Interviewer: The target is a nucleotidyltransferase family protein from Nitrospirota, with this sequence: MKAMILAAGYGTRLRPLTNDLPKPLLPVGPRPLIYYNLLLLKKYGITDVFINVHYLADKIIKEVGNGLRLGMNITYSEEPQILGTGGGIKQIQTAIARGTFLVVNADILIDLNLDKLVEFHHRKKAAATLVLRDDPEVDRFGAIEVDPKDQIRNILGKTSWSGEKSRRMMFTGVHVMEPHVMDYVPPRTFYSITDAYVEMLRQNEKLFGYVTRGYWNDIGELDRYKKADRDLKQGKIRLSYIRSETAV

The starting design is this 67-residue minibinder: DVLREFIRHVFANDGGRALADALRGHAEKHRDELRALPPEQLAWAVRMAKKRLPPADFREFFRTLFP

Predicted structure:
């Protein structure tokens, strides 16, 4: 299984920290943020990894390298113009979309069982599975509505749903996708993956939500960044893919 | 650009006659620009129209784009 880390964003809400350092490289505890996602993937044997880059791309490439020291194979997709979440994946579809693949936003800190996620995705016969949380900030990050069988019925209020009761869930930034999801994304243009998902719902594609209760944080603002950094340094956050809080 | 405007029509319209008229009108007004798109972008736009339009309306859109 291959994975992509979406690392092309500007990190504007963390300025001035991100003026000269891209958000994926901000140190959180003993290591840069992006390394948490790489170590999570490595724990589950997902070692063929793609990273799209745009803002301060050379710094990401120089820091992370080809992944050999991590036992990984890392390939970069450099975006001279930002393509959005959907456009970024579409750009490399011939390399990544050969079978089921994983996508992770670079700016999150998360712990979950990726084997159980992939098993759920295949058991549901999903076209895509979004990792979700029951979180009080759902309205801030936009709501994904799931029915009692975890099927996604509405994304950001952009689809019509009049059926069974739904739960409003927050998207974590982790997806599992089948190759044909890329048919909903135009090549070489800015496009949001959520717009592709909205069209897939209109076409009666099966999208599912995988609800997690594990650790999650969006490193999107200074207070959240400082708290995560402090909590990791103090050992208050236990991540299943980290053997020691001082190891990298 | 002409692809971005096509995308706006797809997302602004729920379907039915309004979408069919919007896409046909866009093809009439911008035929040469649409046909000059990189082949894979044009193919994507045609597939999207086929997914969204009833067969008869899609054939009308297609004939407008490729008379």
């Amino acid at each position: 299984m291959k994975a992509m880390i979406l690392a092309a964003g500007y990190g504007t809400r963390l300025r001035p920290l991100t003026n000269d350092l891209p958000k994926p490289l901000l140190p959180v505890g003993p290591r840069p943020l992006i390394y948490y996602n790489l170590l999570l993937l490595k724990k589950y044997g997902i070692t063929d990894v793609f990273i799209n880059v745009h803002y301060l791309a050379d710094k990401i490439i120089k820091e992370v390298g080809n992944g050999l020291r991590l036992g990984m194979n890392i390939t970069y997709s450099e975006e001279p113009q930002i393509l959005g979440t959907g456009g970024g994946i579409k750009q490399i579809q011939t390399a990544i979309a050969r079978g089921t693949f994983l996508v992770v936003n670079a700016d999150i800190l998360i712990d979950l069982n990726l084997d159980k996620l992939v098993e759920f995705h295949h058991r549901k016969k999903a076209a895509a599975t979004l990792v979700l949380r029951d979180d009080p900030e759902v309205d801030r990050f936009g709501a994904i509505e799931v029915d009692p069988k975890d099927q996604i019925r509405n994304i950001l209020g952009k689809t019509s749903w009049s059926g069974e009761k739904s739960r409003r869930m927050m998207f974590t930034g982790v997806h599992v996708m089948e190759p044909h999801v890329m048919d909903y994304v135009p090549p070489r243009t800015f496009y949001s993956i959520t717009d592709a998902y909205v069209e897939m719902l209109r076409q009666n594609e099966k999208l599912f939500g995988y609800v997690t209760r594990g650790y999650w944080n969006d490193i999107g603002e200074l207070d959240r960044y400082k708290k995560a950094d402090r909590d990791l340094k103090q050992g208050k956050i236990r991540l299943s893919y980290i053997r020691s809080e001082t190891a990298v | 650009d002409v692809l971005r405007e096509f995308i706006r029509h797809v997302f602004a319209n729920d379907g039915g006659r309004a979408l069919a008229d919007a896409l046909r009108g866009h093809a009439e007004k911008h035929r040469d620009e649409l046909r000059a798109l990189p082949p894979e972008q044009l193919a994507w736009a045609v597939r999207m129209a086929k997914k969204r339009l009833p067969p008869a309306d899609f054939r009308e859109f297609f004939r407008t784009l490729f008379p």

Designer: Every structure and binding effect here is computed rather than measured.

Interviewer: Would Q41G+M48I in the starting design, our first template, disrupt binding?

Designer: Yes, binding is predicted to be severely disrupted. In the template's third helix, Gln41 hydrogen-bonds to the backbone of target Pro187 and Arg188, while Met48 rests against target Glu199. The variant cannot be placed reliably on the target. Glycine has no side chain to make those bonds and tends to loosen helices, and isoleucine is stiffer than methionine, so either mutation could be responsible.

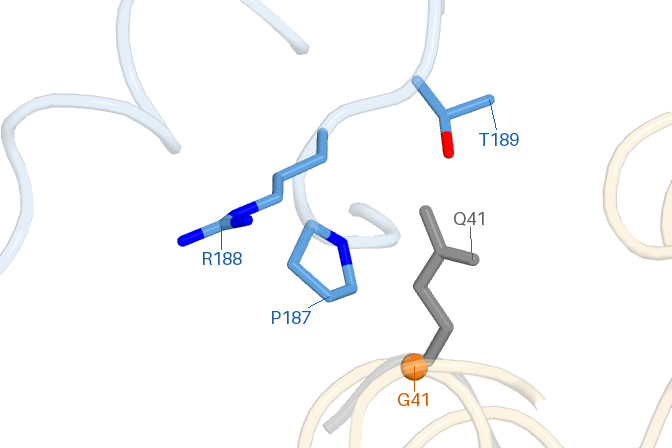
Q41G beside target Pro187, Arg188 and Thr189, with the old side chain in gray, the new residue in orange and the target's residues in blue. Only one of the repeated predictions is pictured each time, with dashes for its possible hydrogen bonds; the text counts only contacts that most of the models share.

Interviewer: Does M48R+R52E improve binding?

Designer: No, it makes predicted binding far worse, with no dependable bound arrangement. The template's Arg52 forms a salt bridge with target Glu199, though it also sits near the positive target Arg202. Glutamate would turn that bridge into a repulsion, while M48R puts a charge in place of a nonpolar side chain. Their effects cannot be separated here.

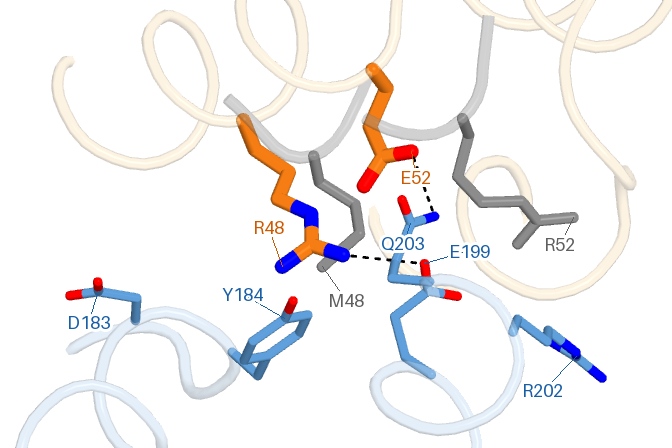
M48R+R52E near target Tyr184, Glu199 and Arg202.

Interviewer: Sort W44F into one of three bins: stronger binder, weaker binder, or no change.

Designer: Weaker binder, by prediction. The template's Trp44, in helix 3, lies against target Tyr184, Val185, Pro186 and Pro187 and hydrogen-bonds to the backbone of target Asp183. With phenylalanine, the binder's placement becomes uncertain. The smaller ring covers less surface and has no hydrogen-bond donor, which suggests that being aromatic is not enough here.

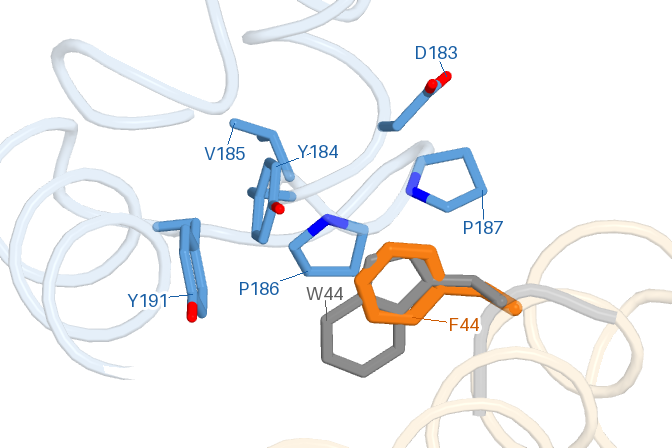
W44F beside the target stretch from Asp183 to Pro187, and target Tyr191.

Interviewer: Does D14A+E40D give the target a stronger partner than the template?

Designer: Yes, a stronger partner as modelled, and it becomes the template. Binder Asp40 keeps the glutamate's contact with target Pro187 and adds a salt bridge to target Arg188, perhaps because the shorter side chain positions its charge better. Binder position 14, in a loop, has no lasting contact before or after, though its mutation may still contribute. The gain comes even though binder Pro38 and Gln41 lose contacts with target Arg188, and binder Trp44 with target Pro187.

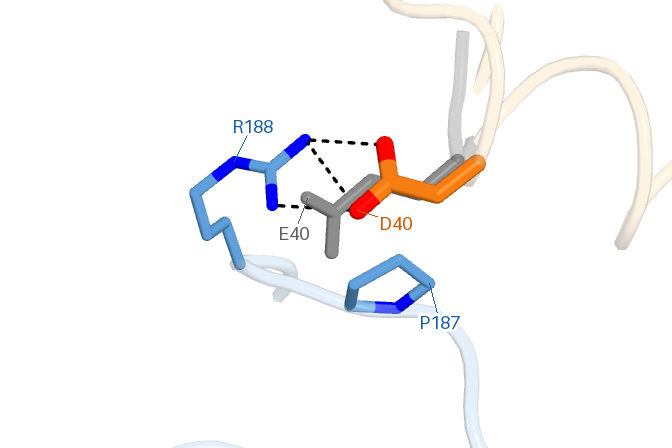
E40D beside target Pro187 and Arg188.

Interviewer: Judge the W44I variant: does binding drop?

Designer: Yes, predicted binding drops steeply. In this template, Trp44 nestles against target Val185, Pro186 and Tyr191, whereas the variant has no convincing fit. Isoleucine is also hydrophobic, but its short, branched side chain probably cannot span the patch that a broad, flat indole covers.

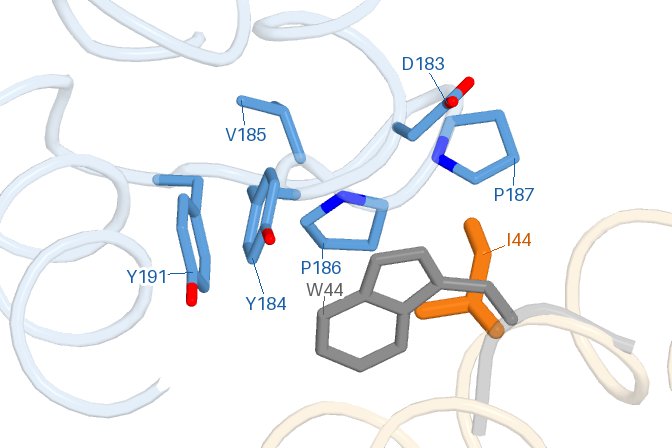
W44I, laid onto the earlier design's pose, near target Val185, Pro186 and Tyr191.

Interviewer: I need a binder at least as good as the template. Does L3F+W44L clear that bar?

Designer: No, it is predicted to fall far short. The template's Leu3, in helix 1, touches target Thr189, but the variant's position is too uncertain to assign new contacts. This pair does not isolate either mutation. Still, leucine, like phenylalanine and isoleucine, is smaller than tryptophan, so the loss of binder Trp44 is the likelier cause.

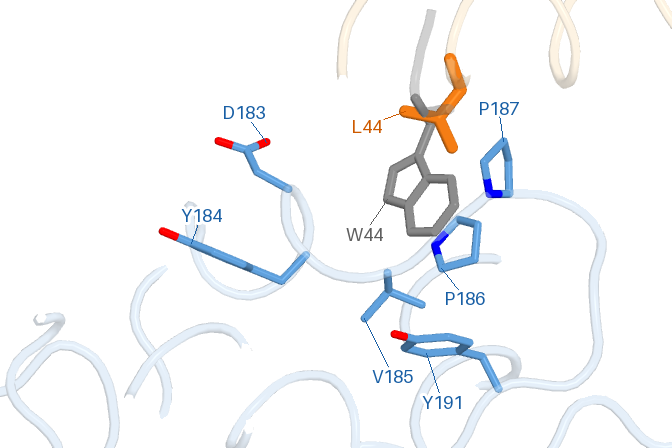
W44L among target Tyr184, Val185, Pro186 and Tyr191.

Interviewer: Would F11A+M48G disrupt binding?

Designer: Yes, computed binding is weaker. The template's Phe11, in helix 1, leans on target Tyr191 and Asp195, and its Met48 on target Glu199. Neither small replacement keeps a steady contact. Binder Trp44 also trades target Tyr191 for Pro187, and binder Lys51 loses its contact with target Tyr184 and its backbone hydrogen bond to target Gln203. Lost packing and a more flexible helix could both contribute.

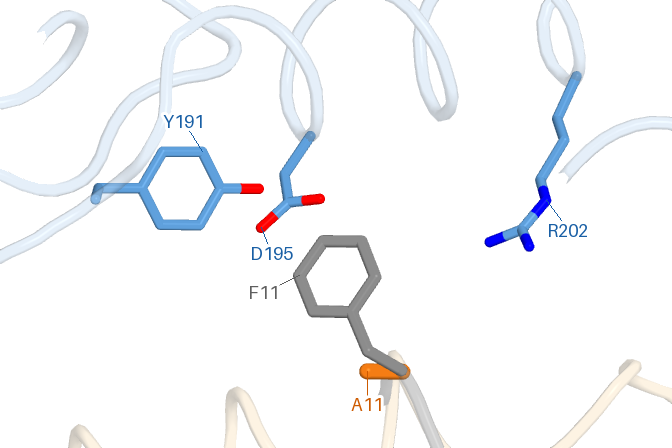
F11A near target Tyr191, Asp195 and Arg202.

Interviewer: Does F11W improve binding?

Designer: Yes, predicted binding improves, and this variant is the new template. Binder Trp11 hydrogen-bonds to target Tyr191 and lies along Asp195, Val198 and Glu199 on a target helix. Its larger ring and polar NH plausibly explain the gain, which comes despite binder Lys51 losing its contact with target Tyr184 and its backbone bond to target Gln203.

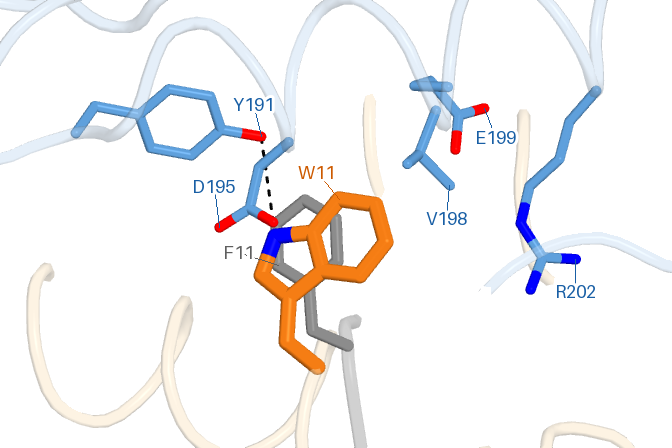
F11W beside target Tyr191, Asp195, Val198 and Glu199.

Interviewer: Where does D40S+R47K belong: stronger binder, weaker binder, or no change?

Designer: A much weaker binder, in the prediction. Binder Ser40 only grazes target Pro187 and Arg188, and the salt bridge is gone. Binder position 47, also in helix 3, just brushes target Asp183 as either arginine or lysine. The missing charge pair is the more visible explanation, but R47K may share the blame.

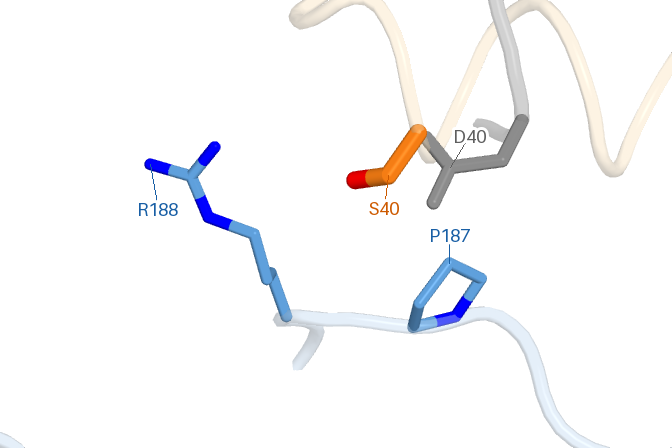
D40S next to target Pro187 and Arg188.

Interviewer: Does W11D+K51W give the target a stronger partner than the template?

Designer: Yes, a stronger partner is predicted, and both mutations carry forward. In helix 3, binder Lys51 touches only target Gln203, whereas tryptophan there reaches target Tyr184 and Glu199 too. Binder Trp44 and Arg47 gain hydrogen bonds to the backbone of target Tyr184 and Asp183, respectively. Meanwhile, binder Asp11 gives up the ring's contacts and puts a negative charge near target Asp195. That looks unfavorable, so the gains along helix 3 may be masking a cost.

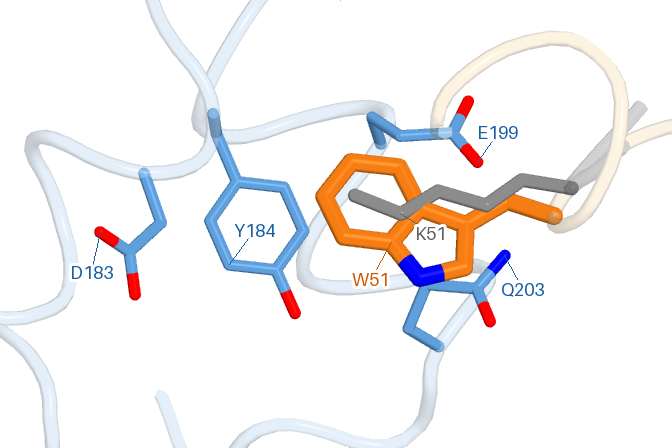
K51W near target Tyr184, Glu199 and Gln203.

Interviewer: Judge V10L+D11Q: does binding drop?

Designer: No, modelled binding climbs, making this the template. Binder Gln11 hydrogen-bonds to target Asp195, so a neutral amide replaces a likely repulsion with an attraction. Binder position 10 has no persistent contact as valine or leucine, although leucine might help stabilize helix 1, so the credit stays with the pair. Elsewhere, binder Trp44 gains packing against target Tyr184, and binder Trp51 lets go of target Glu199.

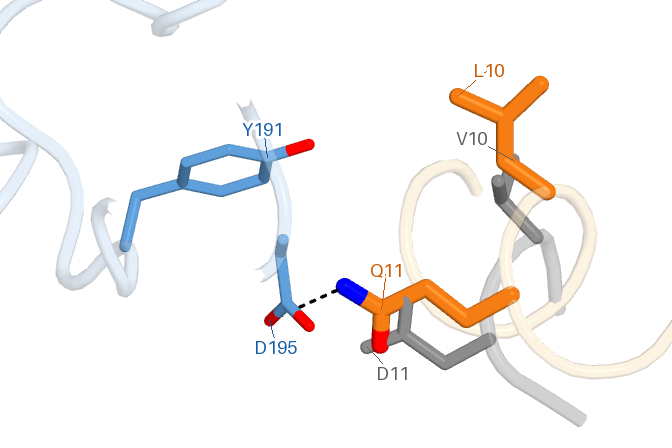
V10L+D11Q with target Tyr191 and Asp195.

Interviewer: I need to match the template at least. Does A14E+M48F clear that bar?

Designer: No, it falls well below it in the prediction. Binder Ala14 and Met48 only skim target Arg202 and Glu199, respectively. In the variant, Glu14 hydrogen-bonds to target Ser160, and Phe48 presses against target Tyr184 and Glu199. These added contacts do not explain the large loss.

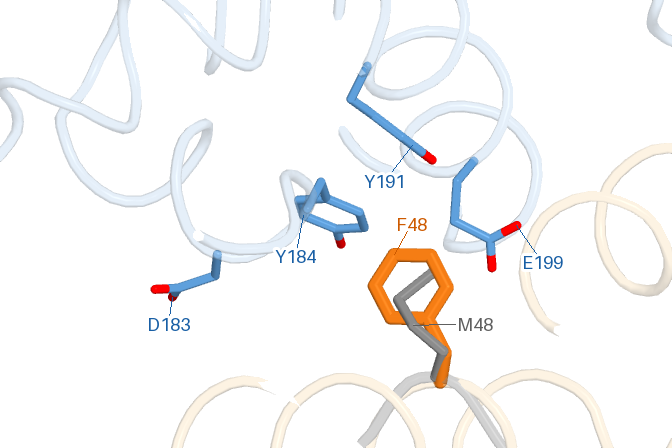
M48F near target Tyr184, Tyr191 and Glu199.

Interviewer: Would L3F alone disrupt binding?

Designer: No, predicted binding looks undisturbed, and the template keeps Leu3. Phenylalanine retains the contact with target Thr189 and adds target Pro186, which binder Ile7 now touches too. Binder Trp44 exchanges target Tyr191 for Pro187 and bonds to the backbone of target Asp183. There seems to be room for a larger hydrophobic residue, with no clear reward.

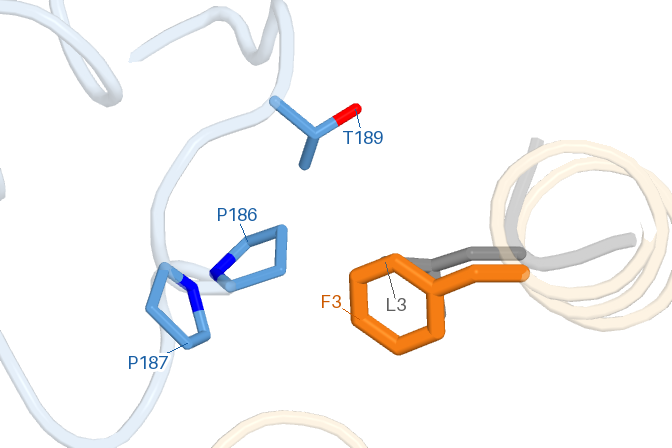
L3F beside target Pro186, Pro187 and Thr189.

Interviewer: Does W51K+P54S improve binding?

Designer: No, it's computed to be roughly neutral, so the template stays. Binder Lys51 lies against target Tyr184 and Gln203, as the tryptophan does, and adds a backbone hydrogen bond to the latter. Binder position 54, in a loop, holds no steady contact either way, while binder Trp44 picks up target Asp183 and Pro187. Lysine's long hydrocarbon stem may supply enough packing here, which cautions against crediting K51W alone for the earlier gain.

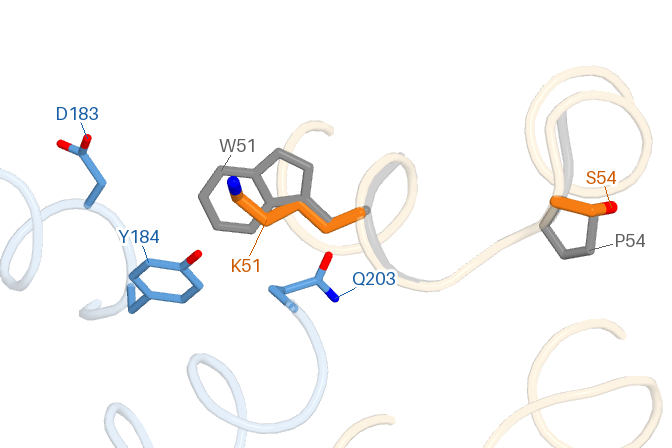
W51K+P54S with target Asp183, Tyr184 and Gln203.

Interviewer: Sort L3F+R52Q: stronger binder, weaker binder, or no change?

Designer: Weaker binder, as predicted. Binder Phe3 again touches target Pro186 and Thr189, and since L3F alone is neutral on this template, the loss points to R52Q. Glutamine still touches target Glu199 and hydrogen-bonds to it, but loses the salt bridge and the contact with target Arg202. Arginine's interactions appear to be worth the nearby like charge.

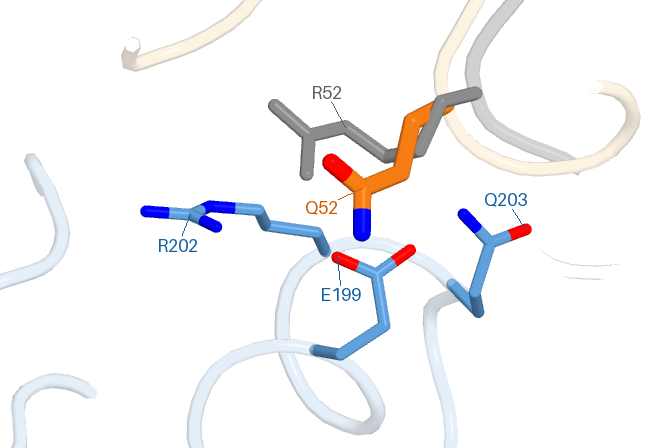
R52Q beside target Glu199, Arg202 and Gln203.

Interviewer: Does R4L+M48R offer the target a stronger partner than the template?

Designer: No, a far weaker one is expected. The template's Arg4, in helix 1, hydrogen-bonds to the backbone of target Phe190, whereas leucine hardly reaches that loop. Binder Arg48 does more than the methionine, bonding to target Tyr191 and the backbone of target Tyr184 and resting on target Glu199, but binder Trp44 loses its contact with that Tyr184. The lost backbone bond or the cost of partly burying a charge could each matter.

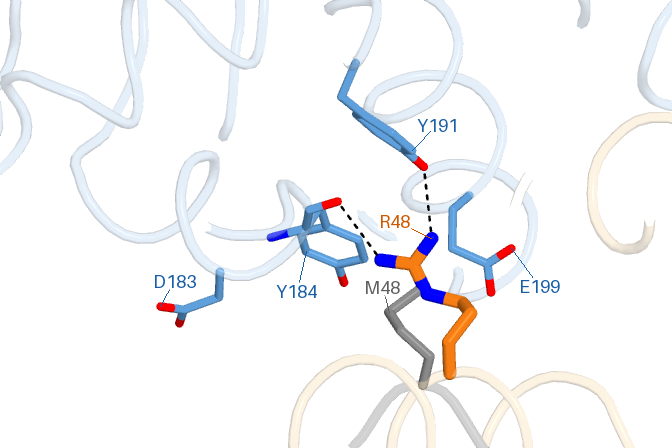
M48R among target Tyr184, Tyr191 and Glu199.

Interviewer: Judge Q11H+Q41R: does binding drop?

Designer: Yes, computed binding drops sharply. Binder His11 touches target Tyr191 and Asp195, but hydrogen-bonds to the tyrosine instead of the aspartate. Binder Arg41 keeps the glutamine's bonds to target Thr189 and the backbone of target Pro187, yet brings its positive charge against target Arg188. Binder Leu3 also loses target Thr189. Repulsion is a plausible cause, though neither mutation is isolated.

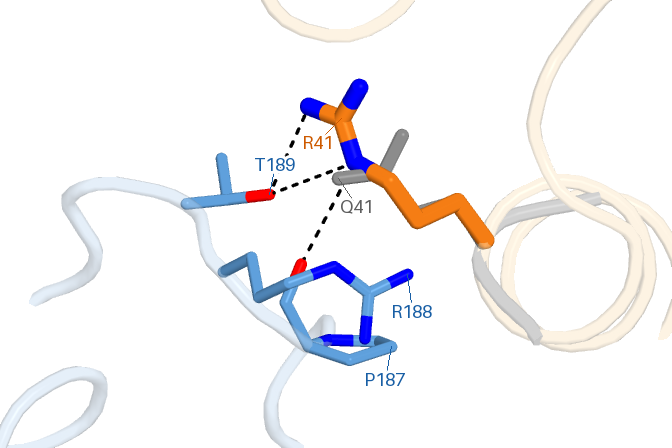
Q41R beside target Pro187, Arg188 and Thr189.

Interviewer: Which design ranks highest overall?

Designer: The template carrying V10L+F11Q+D14A+E40D+K51W relative to the start. It is predicted to bind far better than the starting design, with a confidently modelled interface. Its sequence is: DVLREFIRHLQANAGGRALADALRGHAEKHRDELRALPPDQLAWAVRMAKWRLPPADFREFFRTLFP

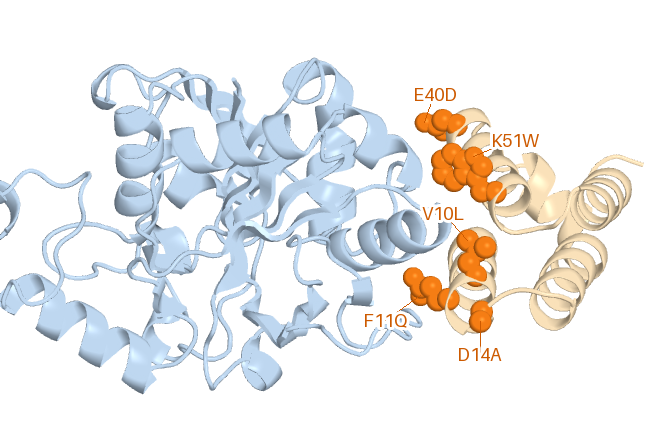
The whole final complex, with the target in pale blue, the binder in pale orange and the side chains that differ from the start as orange spheres.

Interviewer: What does this target want from a binder?

Designer: The predictions favor tryptophan at binder position 44, spread across target Tyr184, Val185, Pro186 and Tyr191. On either side, they favor complementary charges: binder Asp40 for target Arg188, and binder Arg52 for target Glu199. Neutral amides suit binder positions 41 and 11, which hydrogen-bond to the target's Pro187 loop and Asp195, although the evidence for these and for Asp40 comes from paired mutations. Tryptophan also outranks phenylalanine at position 11.

Binder Arg4 and Arg47 add bonds to the target backbone, and binder Ile7 rests on target Tyr191. There is some freedom at binder position 3, which takes leucine or phenylalanine, and apparently at 51, with tryptophan or lysine.

The predictions argue against shrinking binder Trp44, removing either salt bridge, or placing a positive charge beside target Arg188. Keeping binder Met48 is also prudent, since every variant replacing it ranks lower, though always alongside another mutation.